The target is a thiol-disulfide isomerase from a bacterium of the FCB group, and the sequence used may cover just one domain. Its site is a helical stretch with neighbouring loops, and the binder is a 116-residue nanobody.

Target sequence: MVLFFSVSLLGCKSTSDNLSWKENLDEALKTAQLENKTVLVNFTGSDWCIWCKRLNEEVFSKPEFAEYAEKNLVLVKIDFPREKEQTQETKFYNQQLAAQYKIEGYPTIVLLRKDGSQLGVTGYQEGGATSYVQHLQSFK

Starting nanobody: EVQLVESGGGLVQAGGSLRLSCAASGSISEFDFAGWYRQAPGKQRVVVASIMNNGGSFYSNSVKGRFTISRDNAKNTVYLQMNSLKPEDTAVYYCWLFMLNDTAYWGQGTQVTVSS

All structures and binding effects here are computed estimates that await experimental confirmation. Numbering runs sequentially along each chain rather than by an antibody scheme, and residues belong to the binder unless marked as the target's.

At the start, the framework and CDR2 lie against target helix residues including Phe92, Gln95 and Gln96, while CDR3 reaches target loop residues Trp48, Arg82 and Tyr106. Each mutant is built on the working design, the best one so far.

The first mutant combines L100Y and D102S in CDR3, where Leu100 contacts target Arg82 and Asp102 rests on target Trp48. Our calculations indicate that the pair is about neutral for complex formation, so the starting design stays. Tyr100 retains the packing and backbone hydrogen bond to target Arg82, a bond that needs no particular side chain. Ser102 touches target Trp48 and Tyr106.

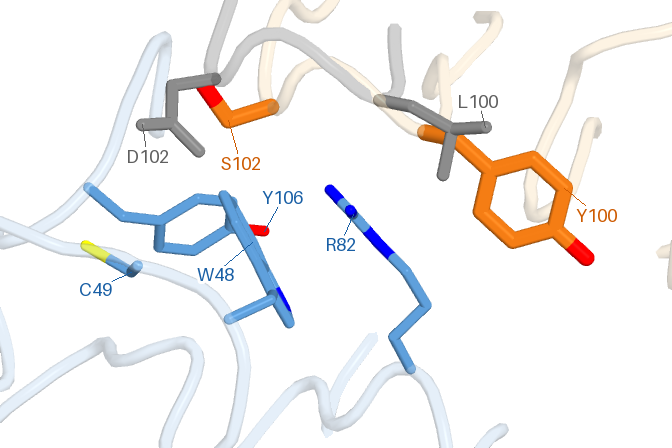
D102S and L100Y are shown with old side chains in gray, new ones in orange, and target Trp48, Arg82 and Tyr106 in blue. Dashes in these pictures mark polar contacts in a single prediction; the text goes by what most predictions agree on, which may be fewer bonds.

N54E and S57T alter two CDR2 residues with no stable target contact. When we introduce them, we see tighter predicted binding, and both are carried forward. Neither new residue settles against the target in this model, so the contacts leave the gain unexplained.

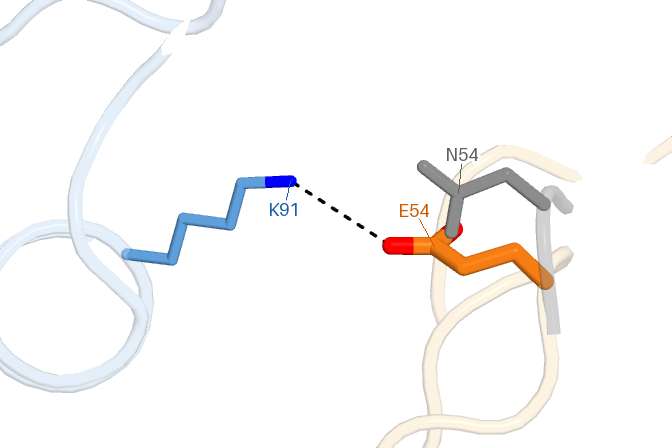
N54E is shown with target Lys91.

Next come M52F, N101D and A104F. Met52 grazes target Lys91 and Gln95, Asn101 grazes target Arg82, and Ala104 pairs backbones with target Glu104. Predicted binding improves, and all three are kept. Phe52 leans on target Lys91, Asp101 has no lasting contact, and Phe104 keeps the backbone bond while reaching target Ile103 and Tyr106. The rings may bury more nonpolar surface, though no change can be credited alone.

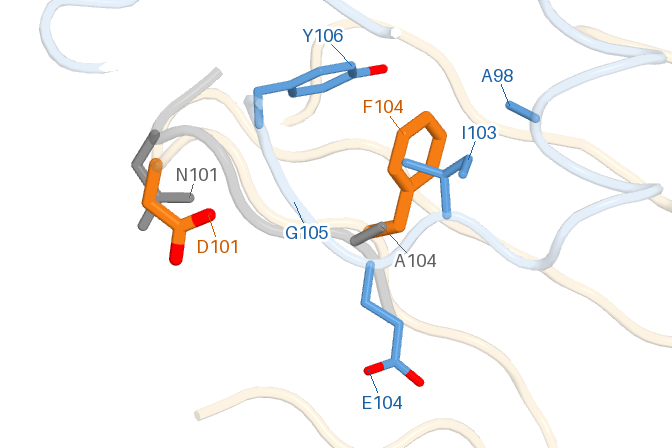
A104F and N101D are shown with target Ile103, Glu104 and Tyr106.

F58M replaces a ring lying on target Gln88, Glu89 and Phe92, L100D a leucine on target Arg82, and D102R an aspartate that touches target Trp48 and salt-bridges target Arg82. Computed association is favored, and this becomes the working design. Met58 keeps the same partners, while Asp100 only brushes target Arg82. Arg102 lies against target Trp48 and Arg82 and hydrogen-bonds to the backbone of target Pro81, so its reach may outweigh the like charge nearby. Elsewhere, Asp32 pairs with target Lys91 and Glu54 bonds to target Gln88.

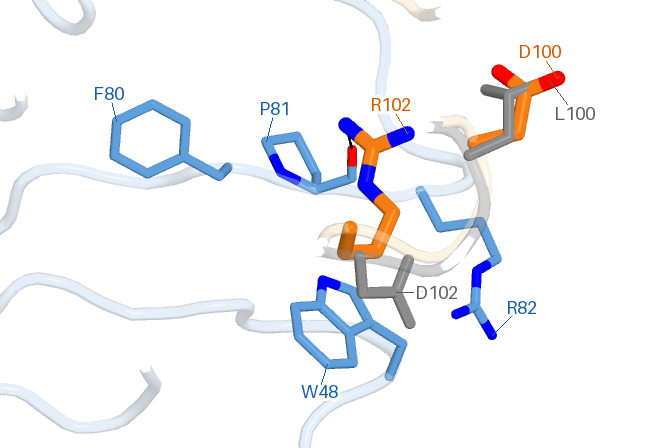
D102R and L100D are shown with target Trp48, Pro81 and Arg82, with the old binder laid onto the new pose.

D32H and R102D replace the partner of target Lys91 and the arginine bonded to target Pro81. This mutant is expected to attach less firmly and is set aside. His32 touches target Arg82, and Asp102 salt-bridges it, which apparently does not repay the lost interactions.

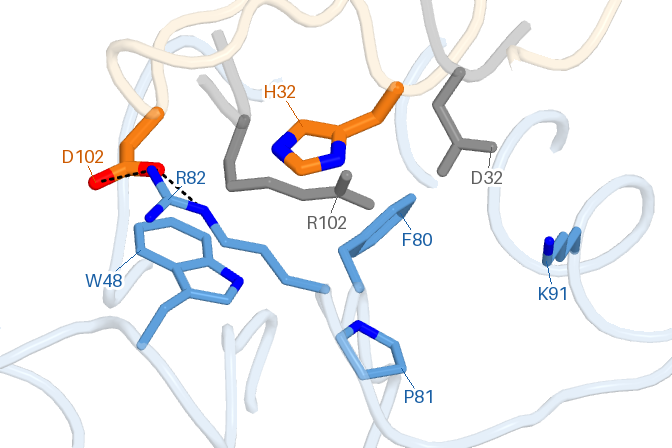
R102D and D32H are shown with target Trp48, Pro81, Arg82 and Lys91.

S29F in CDR1 and T103G in CDR3 affect residues without a regular target partner. Modelled engagement is severely impaired, and neither is kept. Phe29 finds no partner, Gly103 skims target Tyr106, and Arg102 leaves target Trp48. Glycine may make the loop too flexible to hold that arginine in place.

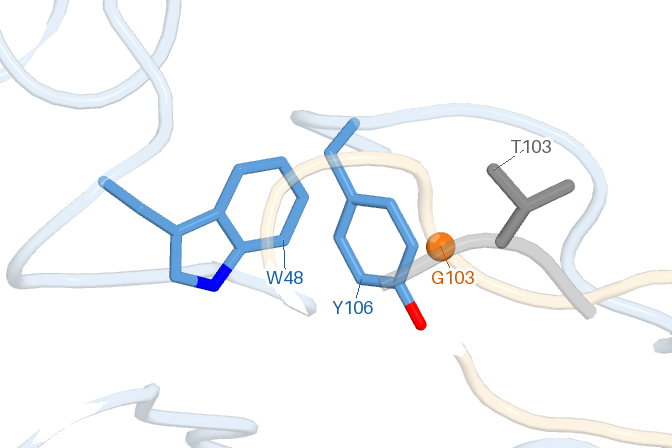
T103G is shown with target Trp48 and Tyr106.

G55N and F98E replace a glycine whose backbone bonds to target Gln88 and a ring resting on target Phe80. Our calculations strongly disfavor this complex, so both are dropped. Asn55 loses the bond, and Glu98 merely grazes target Tyr106. A charge in an aromatic patch is probably costly, and the CDR2 turn may need glycine.

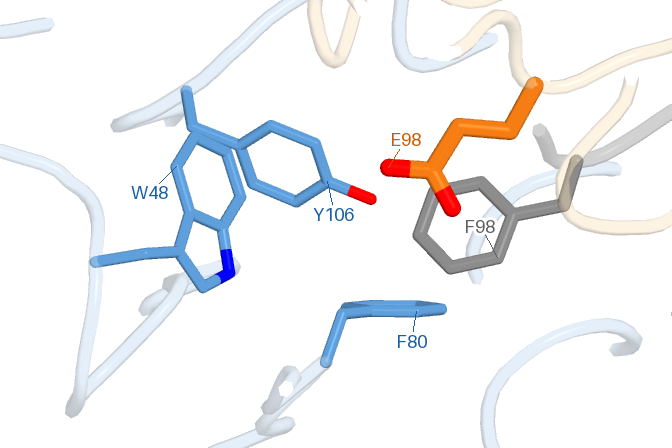
F98E is shown with target Trp48, Phe80 and Tyr106.

F33I changes a CDR1 residue on target Gln95, and R102V changes the arginine on target Trp48, Pro81 and Arg82. We see much looser predicted binding, and the working design stands. Ile33 still meets target Gln95, but Val102 keeps only target Trp48. Valine's short side chain cannot donate a hydrogen bond, which plausibly contributes.

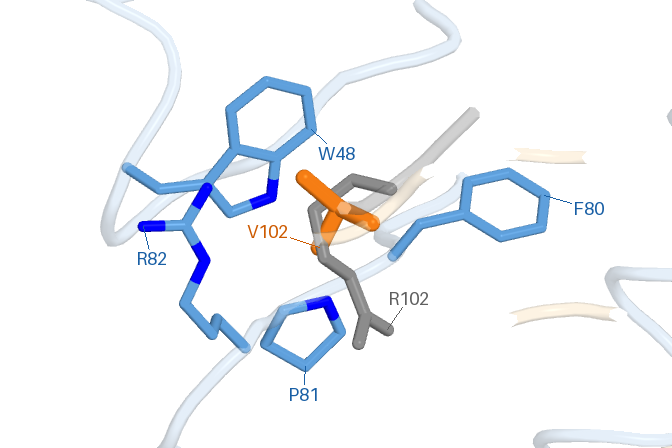
R102V is shown with target Trp48, Pro81 and Arg82.

In the D32Y and Y59I mutant, the outgoing Asp32 salt-bridges target Lys91 and Tyr59 lightly touches target Phe92. Predicted binding weakens greatly, and the mutant is discarded. Tyr32 touches target Lys91 without pairing charges, and Arg102 loses its bond to target Pro81. Either loss could matter.

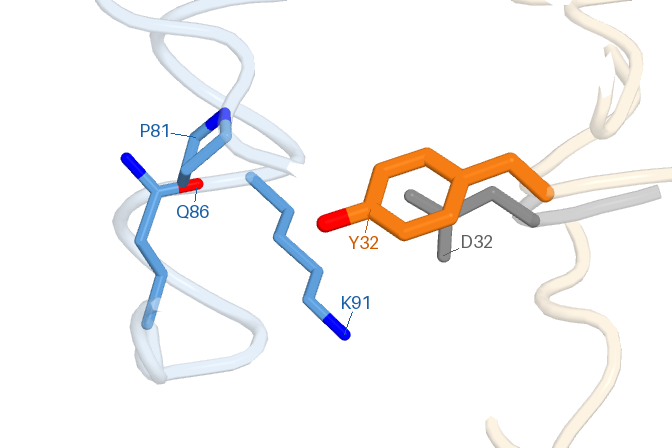
D32Y is shown with target Pro81, Gln86 and Lys91.

F98I and R102I replace the ring on target Phe80 and the arginine bonded to target Pro81. Computed association is disfavored, so the working design remains. Ile98 scarcely reaches target Phe80, while Ile102 sits on target Trp48 and Tyr106 without a hydrogen bond. Isoleucine may lack the reach for these positions.

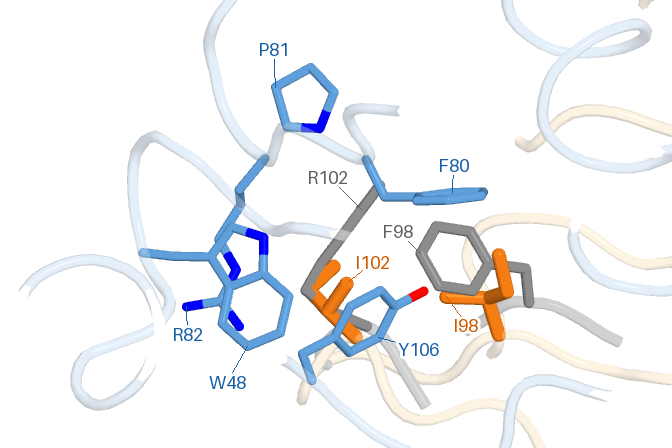
R102I and F98I are shown with target Trp48, Phe80, Pro81 and Tyr106.

A34M alters a CDR1 residue with no persistent target contact, and F98L alters the ring on target Phe80. The binder is expected to attach more firmly, and both changes are adopted. Met34 stays off the interface, Leu98 holds target Phe80, and Arg102 adds contacts with target Phe80 and Tyr106, including a backbone hydrogen bond to the latter. Repacking within the binder may seat CDR3 better.

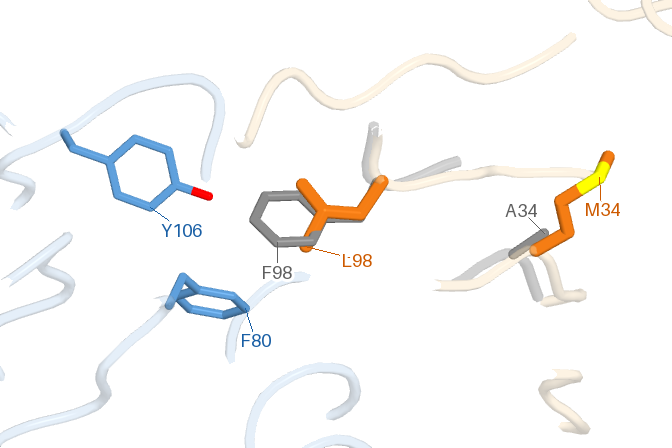
F98L and A34M are shown with target Phe80 and Tyr106.

F33V, S50Q and W96I all replace neighbours of target Gln95. Ser50 hydrogen-bonds to it and touches target Phe92, while Trp96 also meets target Ala99. Predicted engagement is badly impaired, and the changes are dropped. No reliable bound arrangement emerges, so crowding by glutamine or a gap left by tryptophan can only be guessed at.

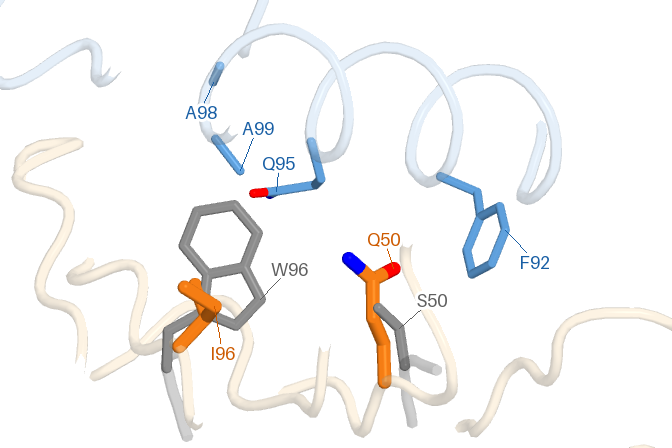
S50Q and W96I are shown with target Phe92, Gln95 and Ala99.

E54Q replaces a glutamate that now bonds to target Gln88 and salt-bridges target Lys91, and R102S replaces the arginine spanning the target's loops. Our calculations indicate that the pair strongly disfavors complex formation, and it is not kept. Gln54 loses both partners, and Ser102 only rests on target Trp48 and Tyr106. Lost charge at one position and lost reach at the other are likely causes.

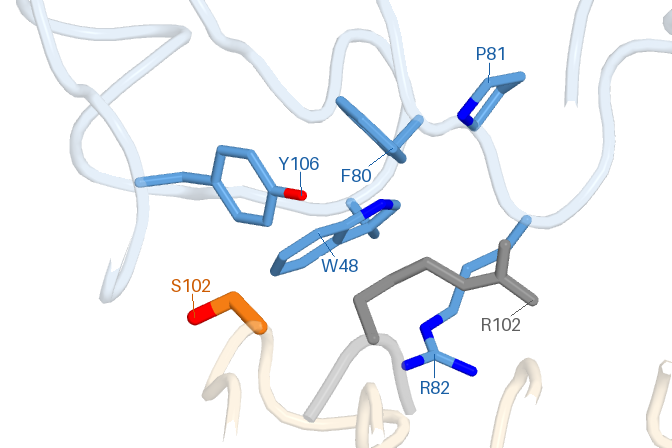
R102S is shown with target Trp48, Phe80, Pro81, Arg82 and Tyr106.

E54L changes the same glutamate, alongside L98V at the contact with target Phe80. We see far looser modelled binding and keep the working design. Neither new residue holds onto the target, presumably because leucine cannot make the polar bonds and valine is too short.

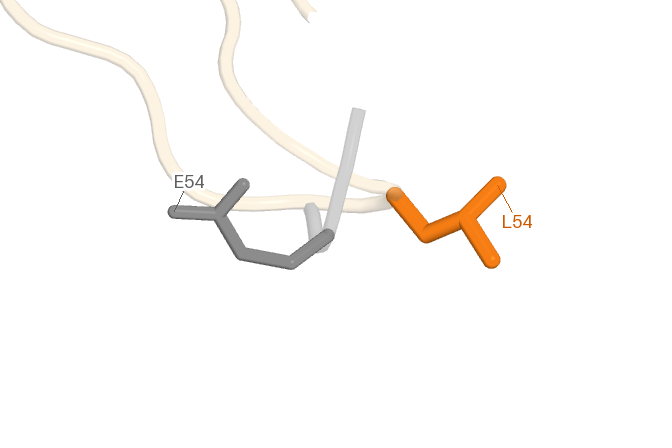
E54L is shown with the old binder laid onto the new pose and no target residue near enough to draw.

L98R and F104T replace two residues on target Phe80, with Phe104 also touching target Ala98. Predicted binding weakens sharply, and both are rejected. The binder cannot be placed with confidence, but adding a charge and removing a ring could disrupt this nonpolar cluster.

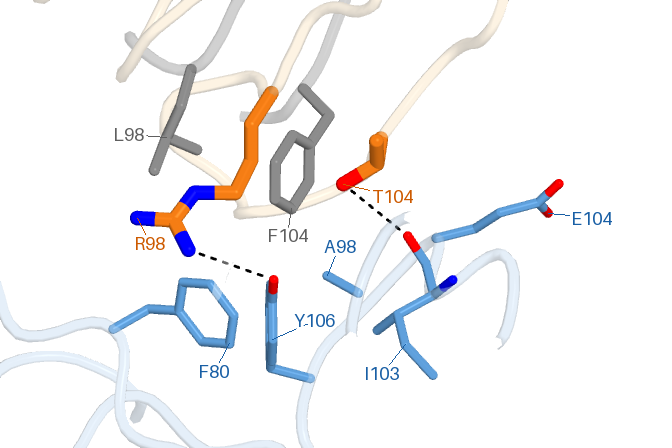
F104T and L98R are shown with target Phe80, Ala98 and Ile103.

S50N, G56Y and M58A fall in CDR2. Ser50 contacts target Phe92 and Gln95, Gly56 skims target Gln88, and Met58 covers target Gln88, Glu89 and Phe92. Computed association is heavily disfavored, so none is kept. Asn50 still bonds to target Gln95 and Tyr56 meets target Gln88, but Ala58 reaches only target Phe92. Thinner helix coverage and the loss of both salt bridges to target Lys91 may explain the drop.

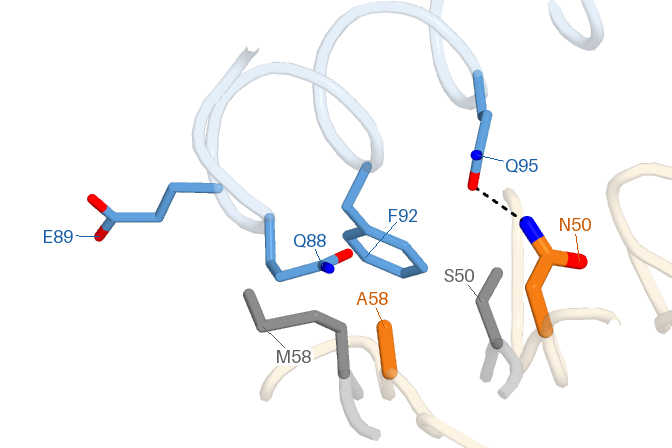
M58A and S50N are shown with target Gln88, Glu89, Phe92 and Gln95.

F31L and F33A replace two CDR1 rings, of which only Phe33 has a steady partner, target Gln95. The mutant is expected to attach more firmly and becomes the working design. Leu31 stays clear of the target, and Ala33 hardly reaches target Gln95. Meanwhile Tyr37 gains target Ala99, Phe104 gains target Ile103, and Arg45 bonds to the backbone of target Gln100. Less bulk may let these residues settle closer, even though the Asp32 salt bridge is lost.

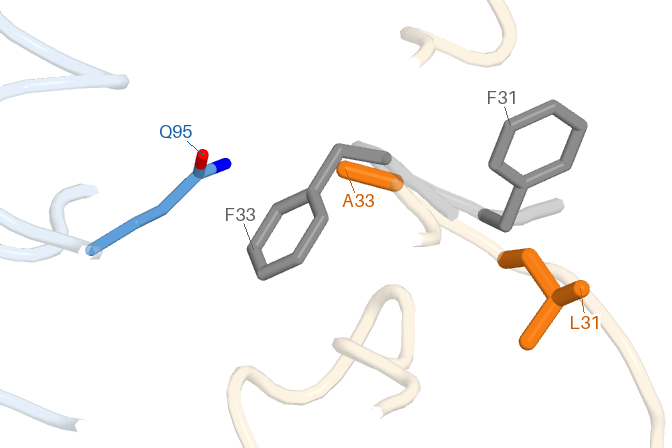
F33A and F31L are shown with target Gln95.

L98R, R102I and F104A come together in CDR3. Leu98 now only brushes target Phe80 and Gln95, Arg102 spans the target's loops, and Phe104 touches target Phe80, Gln95, Ala98 and Ile103. Predicted engagement is greatly impaired, and the mutant is set aside. There is no trustworthy pose to inspect, though removing two broadly contacting side chains is a plausible cause.

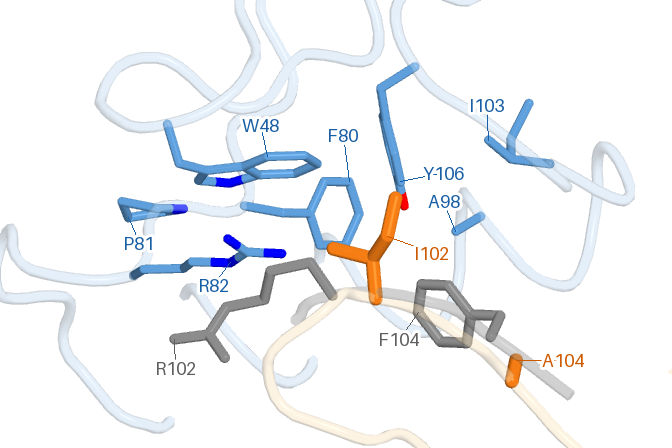
R102I and F104A are shown with target Trp48, Phe80, Arg82, Ile103 and Tyr106.

The best design overall carries F31L, F33A, A34M, M52F, N54E, S57T, F58M, F98L, L100D, N101D, D102R and A104F. It is predicted to bind far better than the start, with a confidently modelled interface.

Final nanobody: EVQLVESGGGLVQAGGSLRLSCAASGSISELDAMGWYRQAPGKQRVVVASIFNEGGTMYSNSVKGRFTISRDNAKNTVYLQMNSLKPEDTAVYYCWLLMDDRTFYWGQGTQVTVSS

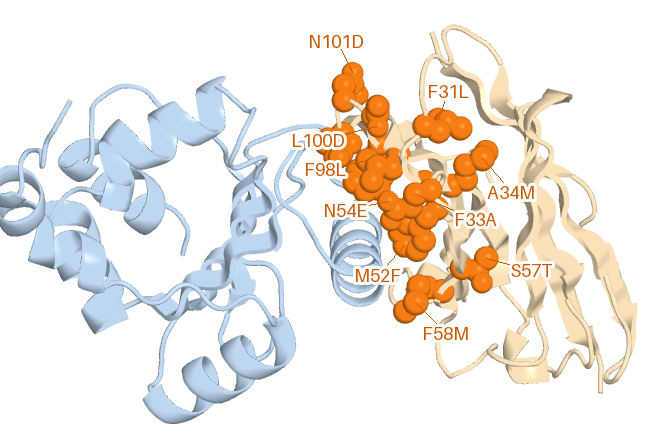
The whole final complex is shown with the target in pale blue, the binder in pale orange, and side chains that differ from the start as orange spheres.

Because the changes come in groups, preferences at single positions are inferences. In CDR3, the predictions favor a long hydrogen-bond donor, Arg102, among target Trp48, Phe80, Pro81, Arg82 and Tyr106. They also favor an aromatic Phe104 against target Phe80, Ala98 and Ile103, with a nonpolar Leu98 nearby.

Along the helix, they favor an acidic Glu54 for target Gln88 and Lys91, Gly55 beside it, and sizeable nonpolar side chains at 52 and 58. A small polar Ser50 and a bulky Trp96 meet target Gln95, whereas position 33 can be as small as alanine. The unchanged framework residues Tyr37, Gln44, Arg45, Val47 and Trp106 complete the modelled interface.

The predictions argue against charged or beta-branched residues at 98, shortening Arg102, shrinking Met58 or Phe104, neutralizing Glu54, enlarging Ser50, and placing glycine at 103.